# Antibody variants against the SSC5D SRCR domain

The target is the SRCR domain of mouse soluble scavenger receptor cysteine-rich domain-containing protein SSC5D.

Target sequence: VRLADGPNRCAGRLEVWHAGLWGTVCDDSWDIRDATVACWELGCGKVRPRVGKTHYGPGTGPIWLDDMGCKGSEMSLSDCPSGAWGKHNCDHEEDVVLTCT

Starting antibody Fv, numbered sequentially along each chain: VH: QVQLVQSGAEVKKPGASVKVSCKAFGYTFTLKPIHWVRQAPGQGLEWVGWISPRSGETRYAQKFQGRVTMTRDTSISTAYMELSRLRSDDTAVYYCARLSDGIEGPFDSWGQGTMVTVSS VL: DIQMTQSPSSVSASVGDRVTIACQASQYIDFVLNWYQQRPGKAPQLLIYAADILESGVPSRFSGSGSGTDFTLTINSLQPEDFATYYCQQYDNKTATFGGGTKLEIK

Backbone model:
Amino acid sequence: VRLADGPNRCAGRLEVWHAGLWGTVCDDSWDIRDATVACWELGCGKVRPRVGKTHYGPGTGPIWLDDMGCKGSEMSLSDCPSGAWGKHNCDHEEDVVLTCT
Amino acid sequence: QVQLVQSGAEVKKPGASVKVSCKAFGYTFTLKPIHWVRQAPGQGLEWVGWISPRSGETRYAQKFQGRVTMTRDTSISTAYMELSRLRSDDTAVYYCARLSDGIEGPFDSWGQGTMVTVSS
Amino acid sequence: DIQMTQSPSSVSASVGDRVTIACQASQYIDFVLNWYQQRPGKAPQLLIYAADILESGVPSRFSGSGSGTDFTLTINSLQPEDFATYYCQQYDNKTATFGGGTKLEIK
Repeated sequence: VRLADGPNRCAGRLEVWHAGLWGTVCDDSWDIRDATVACWELGCGKVRPRVGKTHYGPGTGPIWLDDMGCKGSEMSLSDCPSGAWGKHNCDHEEDVVLTCT
Repeated sequence: QVQLVQSGAEVKKPGASVKVSCKAFGYTFTLKPIHWVRQAPGQGLEWVGWISPRSGETRYAQKFQGRVTMTRDTSISTAYMELSRLRSDDTAVYYCARLSDGIEGPFDSWGQGTMVTVSS
Repeated sequence: DIQMTQSPSSVSASVGDRVTIACQASQYIDFVLNWYQQRPGKAPQLLIYAADILESGVPSRFSGSGSGTDFTLTINSLQPEDFATYYCQQYDNKTATFGGGTKLEIK
């Protein structure tokens, strides 16, 4: 995973590598459990709240993940329950952003 | 401006069902989940569940599992909550609320509420 | 499930007073706590999210504090429109739970 287009490697738009392409995550019920796993996998410490409506621009390419259901203890996002890779009914307006540290 | 407009008050007998609607205005309906929260007269707020308008995914509070069904019609930007096998203690105002962006799960817009009265 | 306990259940105060309302979670919830104001006959309105961040348009006399399990809402210099019921709410595992509410009445 990576955080793109943010101020440092621990803040930005969440992207995942799959099938040779970086893609985004769309999840309209994204919560602190999902975010905790993402920050942990990145080596970026704790999840931080987003003040205001911080936006790092829409991603391009595929939307890889939707319907994330992490418990919060997983070692990576790919270990969490989710929809099938590339299965979604979103657009890049819904790309997940993340702030760690 | 964001607005959630709910259907009108309902009076039902025990054992019946009720279906409350929540029509969204001023934003793209499919971008944010709709949560349902109820409030019995003189009592606090009680979370019922949510629906994703885009995917149709739902989650219900354990108390309502098996009695509540949430649906939506994206063509008219409307979410629905149906509660079956009504009892007198289901008498409450039922609100729809929009989940804001962010992991904290705040509800930044609320419908006006729908009073459901269950009496014999 | 996480239980949210608010105290007091009601408080009487005068215009100009400072009031503090407490909310306690049954387990650690970090900063994931929101506060709402509900005026009589109206839907709740979001006041504070992430424990201490004011929603846009909320007067600066409202403030939140706390993390982990113990949270407070403070209203400085009460105004007539502040006499309402206040709720805390947590969000975990895609579910929400509200506190029992605190009714703030005019003395």

All structures and outcomes here are predicted rather than measured, and real binding may differ.

## Heavy P53->H + light D92->E

Q: Heavy P53 has no consistent target contact, while light D92 forms a salt bridge with target R33. Do these replacements favour or disfavour binding?

A: They are predicted to disfavour it, so the start remains the working design. The variant cannot be placed reliably on the target, leaving the cause open.

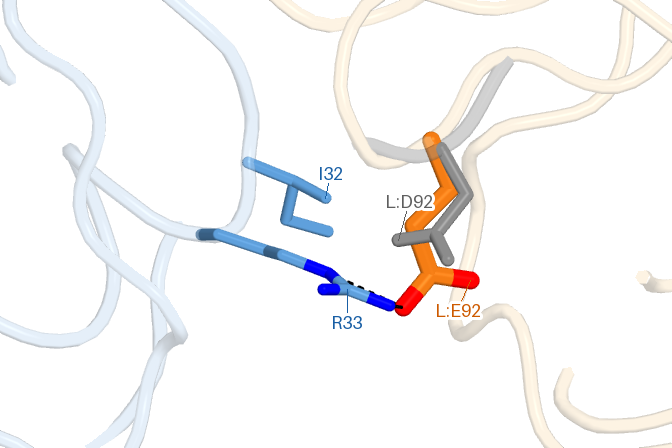
Light D92->E beside target I32 and R33, with the old side chain gray, the new one orange and target residues blue. Dashes in these pictures mark polar contacts in a single prediction; a bond that most other predictions lack is treated as absent in the text.

## Heavy T30->R + heavy P33->L

Q: Heavy T30 grazes target E94, and heavy P33 rests against target D28. Is this variant an upgrade or a downgrade?

A: A predicted upgrade, and it becomes the working design. The arginine forms salt bridges with target D91 and E94, and the leucine covers target D28 and S29, although light K94 loses its bridge to target D27. Charge pairing, broader packing or both could explain the gain.

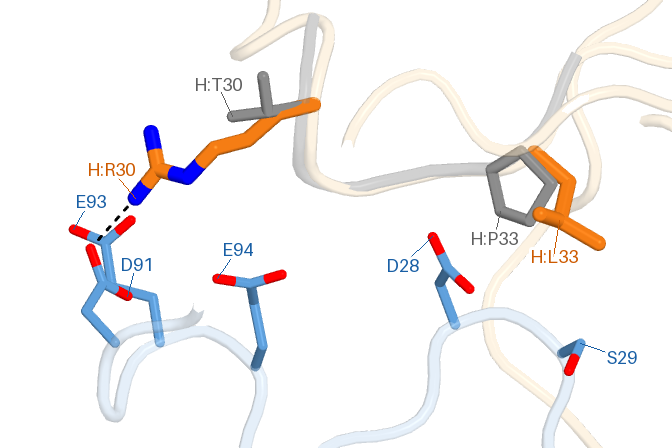
Heavy T30->R + heavy P33->L with target D28, S29, D91 and E94.

## Heavy R54->E + light N93->R

Q: Heavy R54 pairs with target D28, D66, D67 and E94, and light N93 lies against target R33. Is this an improvement or a regression?

A: A large predicted regression, with no dependable binding geometry. Both replacements probably introduce repulsion, putting an acid among acids and an arginine beside an arginine.

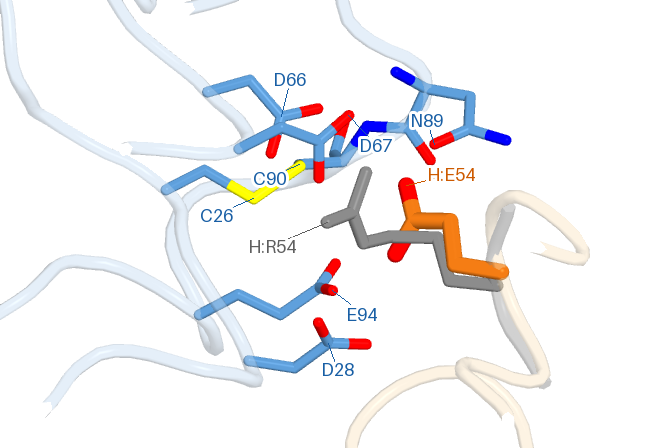
Heavy R54->E laid onto the earlier pose, near target D28, D66, D67 and E94.

## Heavy R30->Q + light V32->D

Q: Heavy R30 bridges to target D91 and E94, and light V32 touches target I32. Is binding favoured or disfavoured?

A: Strongly disfavoured in the prediction, and no reliable pose emerges. Neutral glutamine cannot form salt bridges, and burying aspartate against a hydrophobic side chain is likely costly.

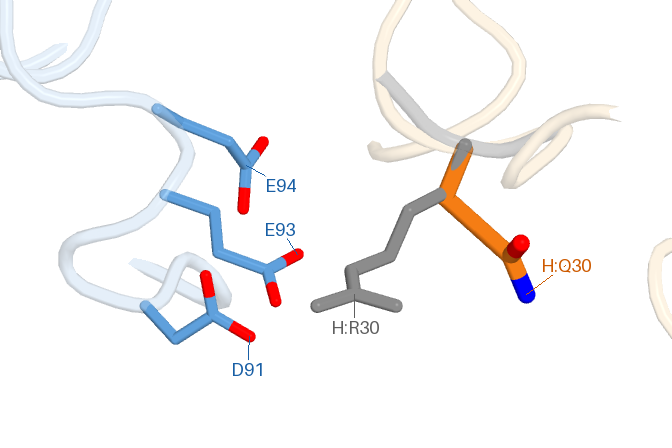
Heavy R30->Q laid onto the earlier pose, near target D91, E93 and E94.

## Heavy R30->G + heavy R54->L

Q: Both arginines pair with target acids, sharing E94. Is replacing them an upgrade or a downgrade?

A: A computed downgrade. Glycine only brushes target D28 and E94, while leucine keeps contact with target N89 and C90. That packing apparently cannot make up for the lost salt bridges.

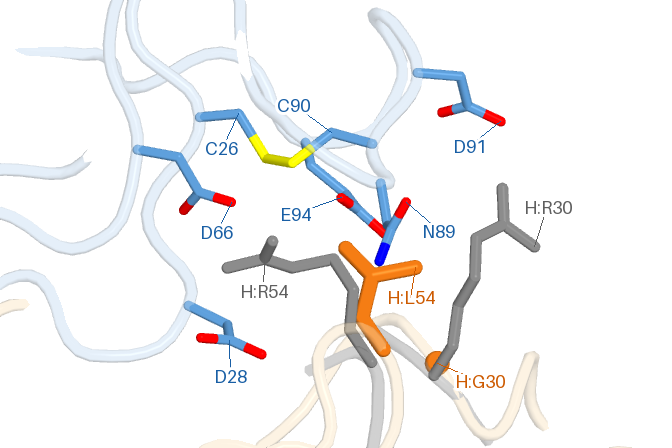
Heavy R30->G + heavy R54->L with target D28, N89, C90, D91 and E94.

## Light Y28->R + light Y91->F

Q: Light Y28 hydrogen-bonds to target K46, and light Y91 leans on target D31. Does the design improve or regress?

A: It is predicted to regress sharply and cannot be positioned with confidence. Arginine may repel target K46, and the hydroxyl of light Y91 may matter, but neither replacement is tested alone.

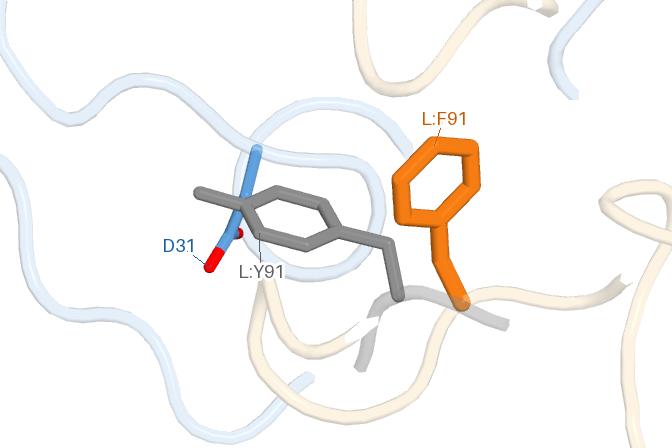
Light Y91->F beside target D31.

## Heavy L33->Y + light D92->L

Q: Heavy L33 covers target D28 and S29, and light D92 pairs with target R33. Do these replacements favour or disfavour binding?

A: They disfavour modelled binding. Both new residues touch the same partners, but the salt bridge disappears. Heavy W50, S52 and I103 also lose contacts with target S29, D28 and V47, respectively, perhaps because the bulky tyrosine shifts the fit.

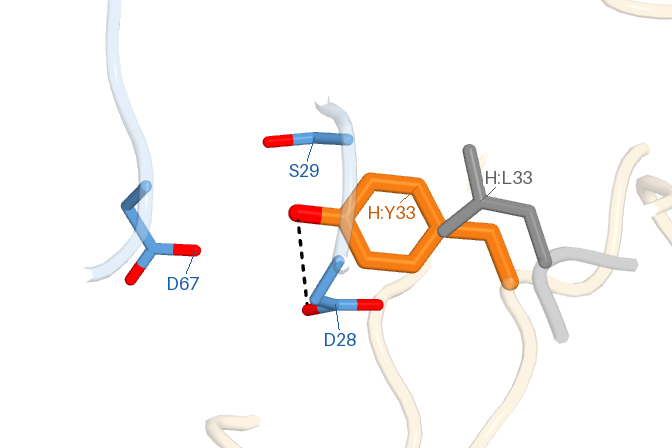
Heavy L33->Y with target D28, S29 and D67.

## Heavy L31->Y + heavy I103->V

Q: Heavy L31 touches target E94, and heavy I103 sits against target D31, I32, A35 and V47. Is this an upgrade or a downgrade?

A: A predicted upgrade, and both replacements enter the working design. Tyrosine hydrogen-bonds to target D91 and lies along D91, E93 and E94, while valine reaches only target D31 and I32. A hydroxyl-bearing ring plausibly suits the acidic loop better than leucine, though the smaller valine may also help.

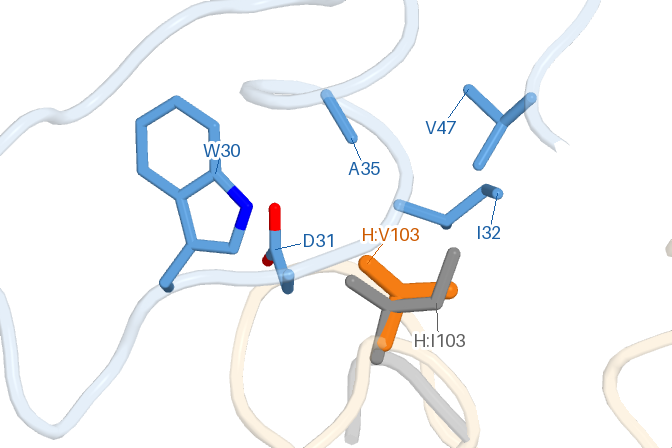
Heavy I103->V with target D31, I32, A35 and V47.

## Light N93->W + light K94->L

Q: Light N93 touches target R33. Light K94 bridges to target D31 and D34 and hydrogen-bonds to the target backbone at S29 and M68. Is this an improvement or a regression?

A: A large computed regression, without a trustworthy pose. Leucine cannot reproduce the lysine's polar network, which is a likely cause, and tryptophan may add crowding.

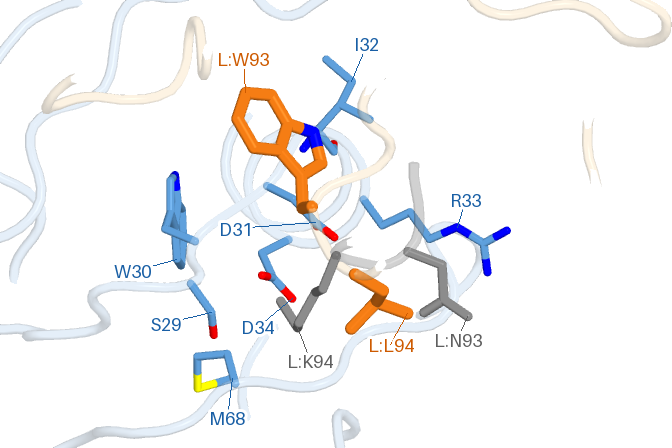
Light N93->W + light K94->L laid onto the earlier pose, near target S29, D31, R33, D34 and M68.

## Heavy Y31->R + heavy V103->I

Q: Heavy Y31 hydrogen-bonds to target D91, and heavy V103 touches target D31 and I32. Is binding favoured or disfavoured?

A: Disfavoured, by prediction. Yet arginine forms a salt bridge with target D91, and isoleucine regains target A35 and V47. The contacts do not explain the decline.

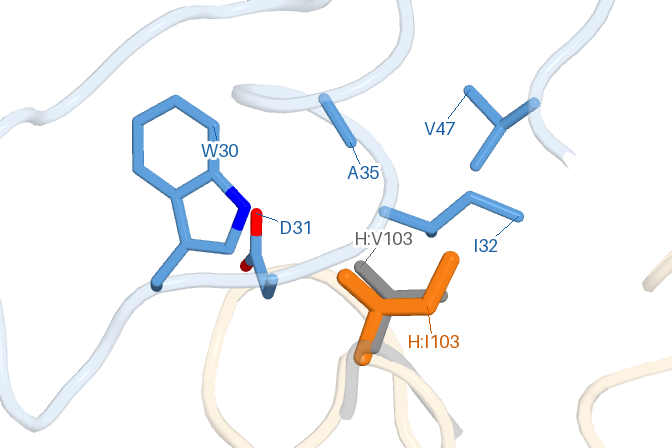
Heavy V103->I with target D31, I32, A35 and V47.

## Heavy V103->I + light N93->D

Q: Heavy V103 meets target D31 and I32, and light N93 meets target R33. Is this variant an upgrade or a downgrade?

A: A modelled downgrade. Isoleucine again reaches target A35 and V47. Aspartate still touches target R33 but sits close to target D31, so repulsion between acids may contribute.

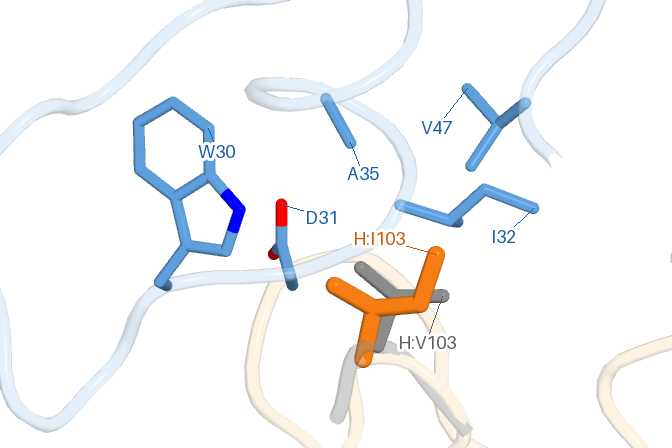
Heavy V103->I beside target W30, D31, I32, A35 and V47.

## Heavy S52->H + light K94->N

Q: Heavy S52 hydrogen-bonds to target D28, and light K94 pairs with target D31 and D34. Does the design improve or regress?

A: It is predicted to regress steeply. Histidine keeps the bond to target D28, and asparagine hydrogen-bonds to target S29 and D31, but the lysine's salt bridges vanish. Heavy R30 also loses its bonds to target N89 and E94, and heavy D101 ends up near the like-charged target D27. Neutral hydrogen bonds seem a poor substitute for positive charge, though histidine's bulk could share the blame.

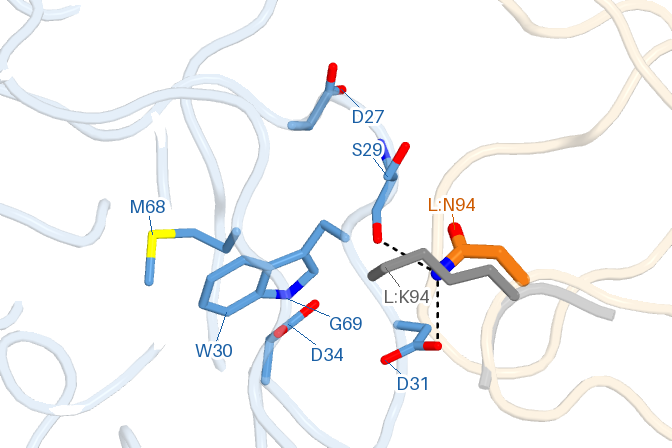
Light K94->N with target S29, D31, D34 and M68.

## Heavy E57->R + heavy S100->G

Q: Heavy E57 lies near target D67, and heavy S100 makes no lasting target contact. Do these replacements favour or disfavour binding?

A: They are predicted to favour it, and both join the working design. Arginine forms salt bridges with target D28 and D67 and a hydrogen bond with target S29. Turning repulsion into attraction is a likely benefit, although glycine, also without lasting contact, could help by altering its loop.

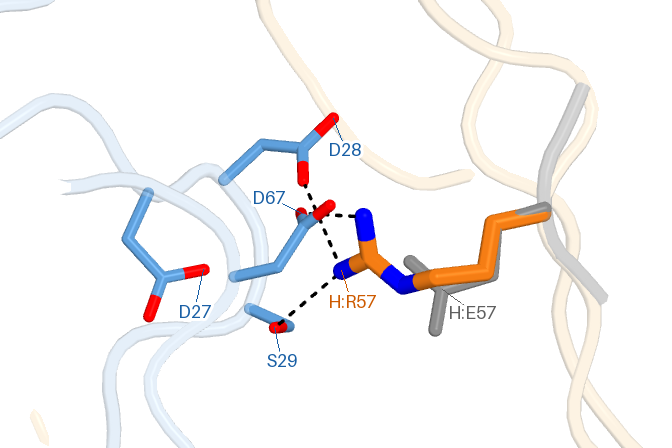
Heavy E57->R with target D28, S29 and D67.

## Heavy R54->G + light K94->G

Q: Heavy R54 now bridges to target D28, D66 and E94, and light K94 to target D31 and D34. Is this an upgrade or a downgrade?

A: A large predicted downgrade. Heavy G54 offers only a backbone hydrogen bond to target N89, and light G94 scarcely reaches target D31. Losing salt bridges at both acidic clusters probably explains the drop.

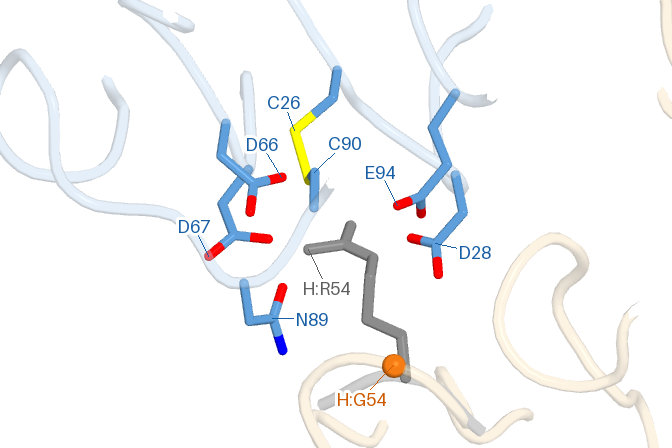
Heavy R54->G with target D28, D66, N89 and E94.

## Heavy Y31->N + heavy V103->I

Q: Heavy Y31 lies along target D91, E93 and E94, and heavy V103 against target D31 and I32. Is this an improvement or a regression?

A: A large modelled regression. Asparagine hydrogen-bonds to target E93 and touches E94 but misses D91, while isoleucine adds target A35 and V47. Losing the ring's broad contact may matter, but its effect cannot be separated from the isoleucine's.

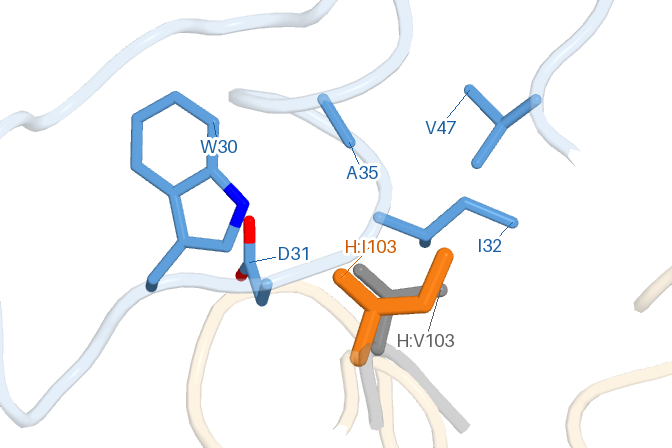
Heavy V103->I near target D31, I32, A35 and V47.

## Heavy L33->N + heavy S52->T

Q: Heavy L33 covers target D28 and S29, and heavy S52 hydrogen-bonds to target D28. Is binding favoured or disfavoured?

A: It is expected to be disfavoured. Both new residues touch target D28, but the serine's hydrogen bond and the leucine's contact with target S29 are gone. Threonine's extra methyl may turn its hydroxyl away.

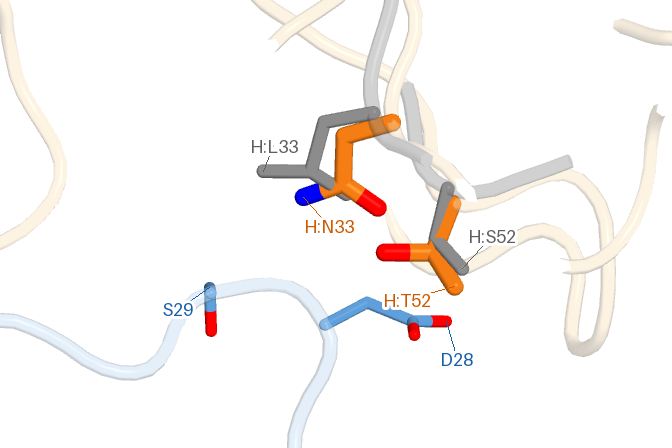
Heavy L33->N + heavy S52->T with target D28 and S29.

## The overall best design

The best design carries heavy T30->R + L31->Y + P33->L + E57->R + S100->G + I103->V, with the light chain unchanged. It is predicted to bind far better than the start, through a confidently modelled interface.

Final sequence: VH: QVQLVQSGAEVKKPGASVKVSCKAFGYTFRYKLIHWVRQAPGQGLEWVGWISPRSGRTRYAQKFQGRVTMTRDTSISTAYMELSRLRSDDTAVYYCARLGDGVEGPFDSWGQGTMVTVSS VL: DIQMTQSPSSVSASVGDRVTIACQASQYIDFVLNWYQQRPGKAPQLLIYAADILESGVPSRFSGSGSGTDFTLTINSLQPEDFATYYCQQYDNKTATFGGGTKLEIK

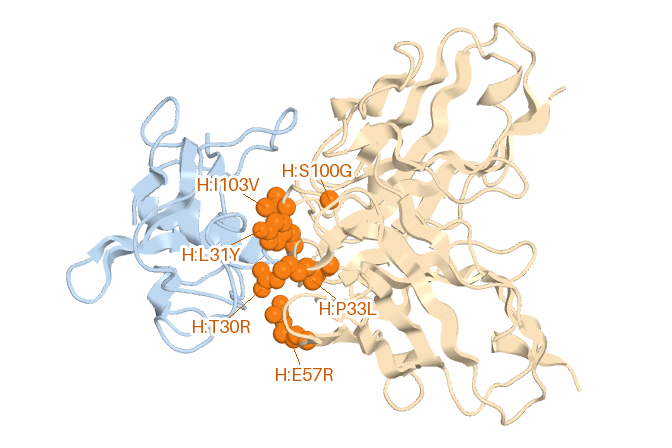
The final complex, with the target pale blue, the binder pale orange and side chains that differ from the start as orange spheres.

## What this target wants from a binder

The predictions favour positive side chains facing the target's acids: heavy R30 at target D91 and E94, heavy R54 at target D28, D66 and E94, heavy R57 at target D28 and D67, and light K94 at target D31 and D34. The basic target residues R33 and K46 are matched instead by acidic light D92 and hydrogen-bonding light Y28.

Around these charges, the predictions favour tyrosine at heavy 31, leucine at heavy 33 and a small hydrogen-bonding serine at heavy 52. Hydrophobic heavy V103, light F31 and light V32 gather around target I32. Because the replacements come in pairs, each individual preference is an inference.

The predictions argue against removing the positive anchors, placing like charges together or putting an acid against target I32. Extra contact is no guarantee either: isoleucine at heavy 103 touches more of the target than valine, yet every variant restoring it fares worse.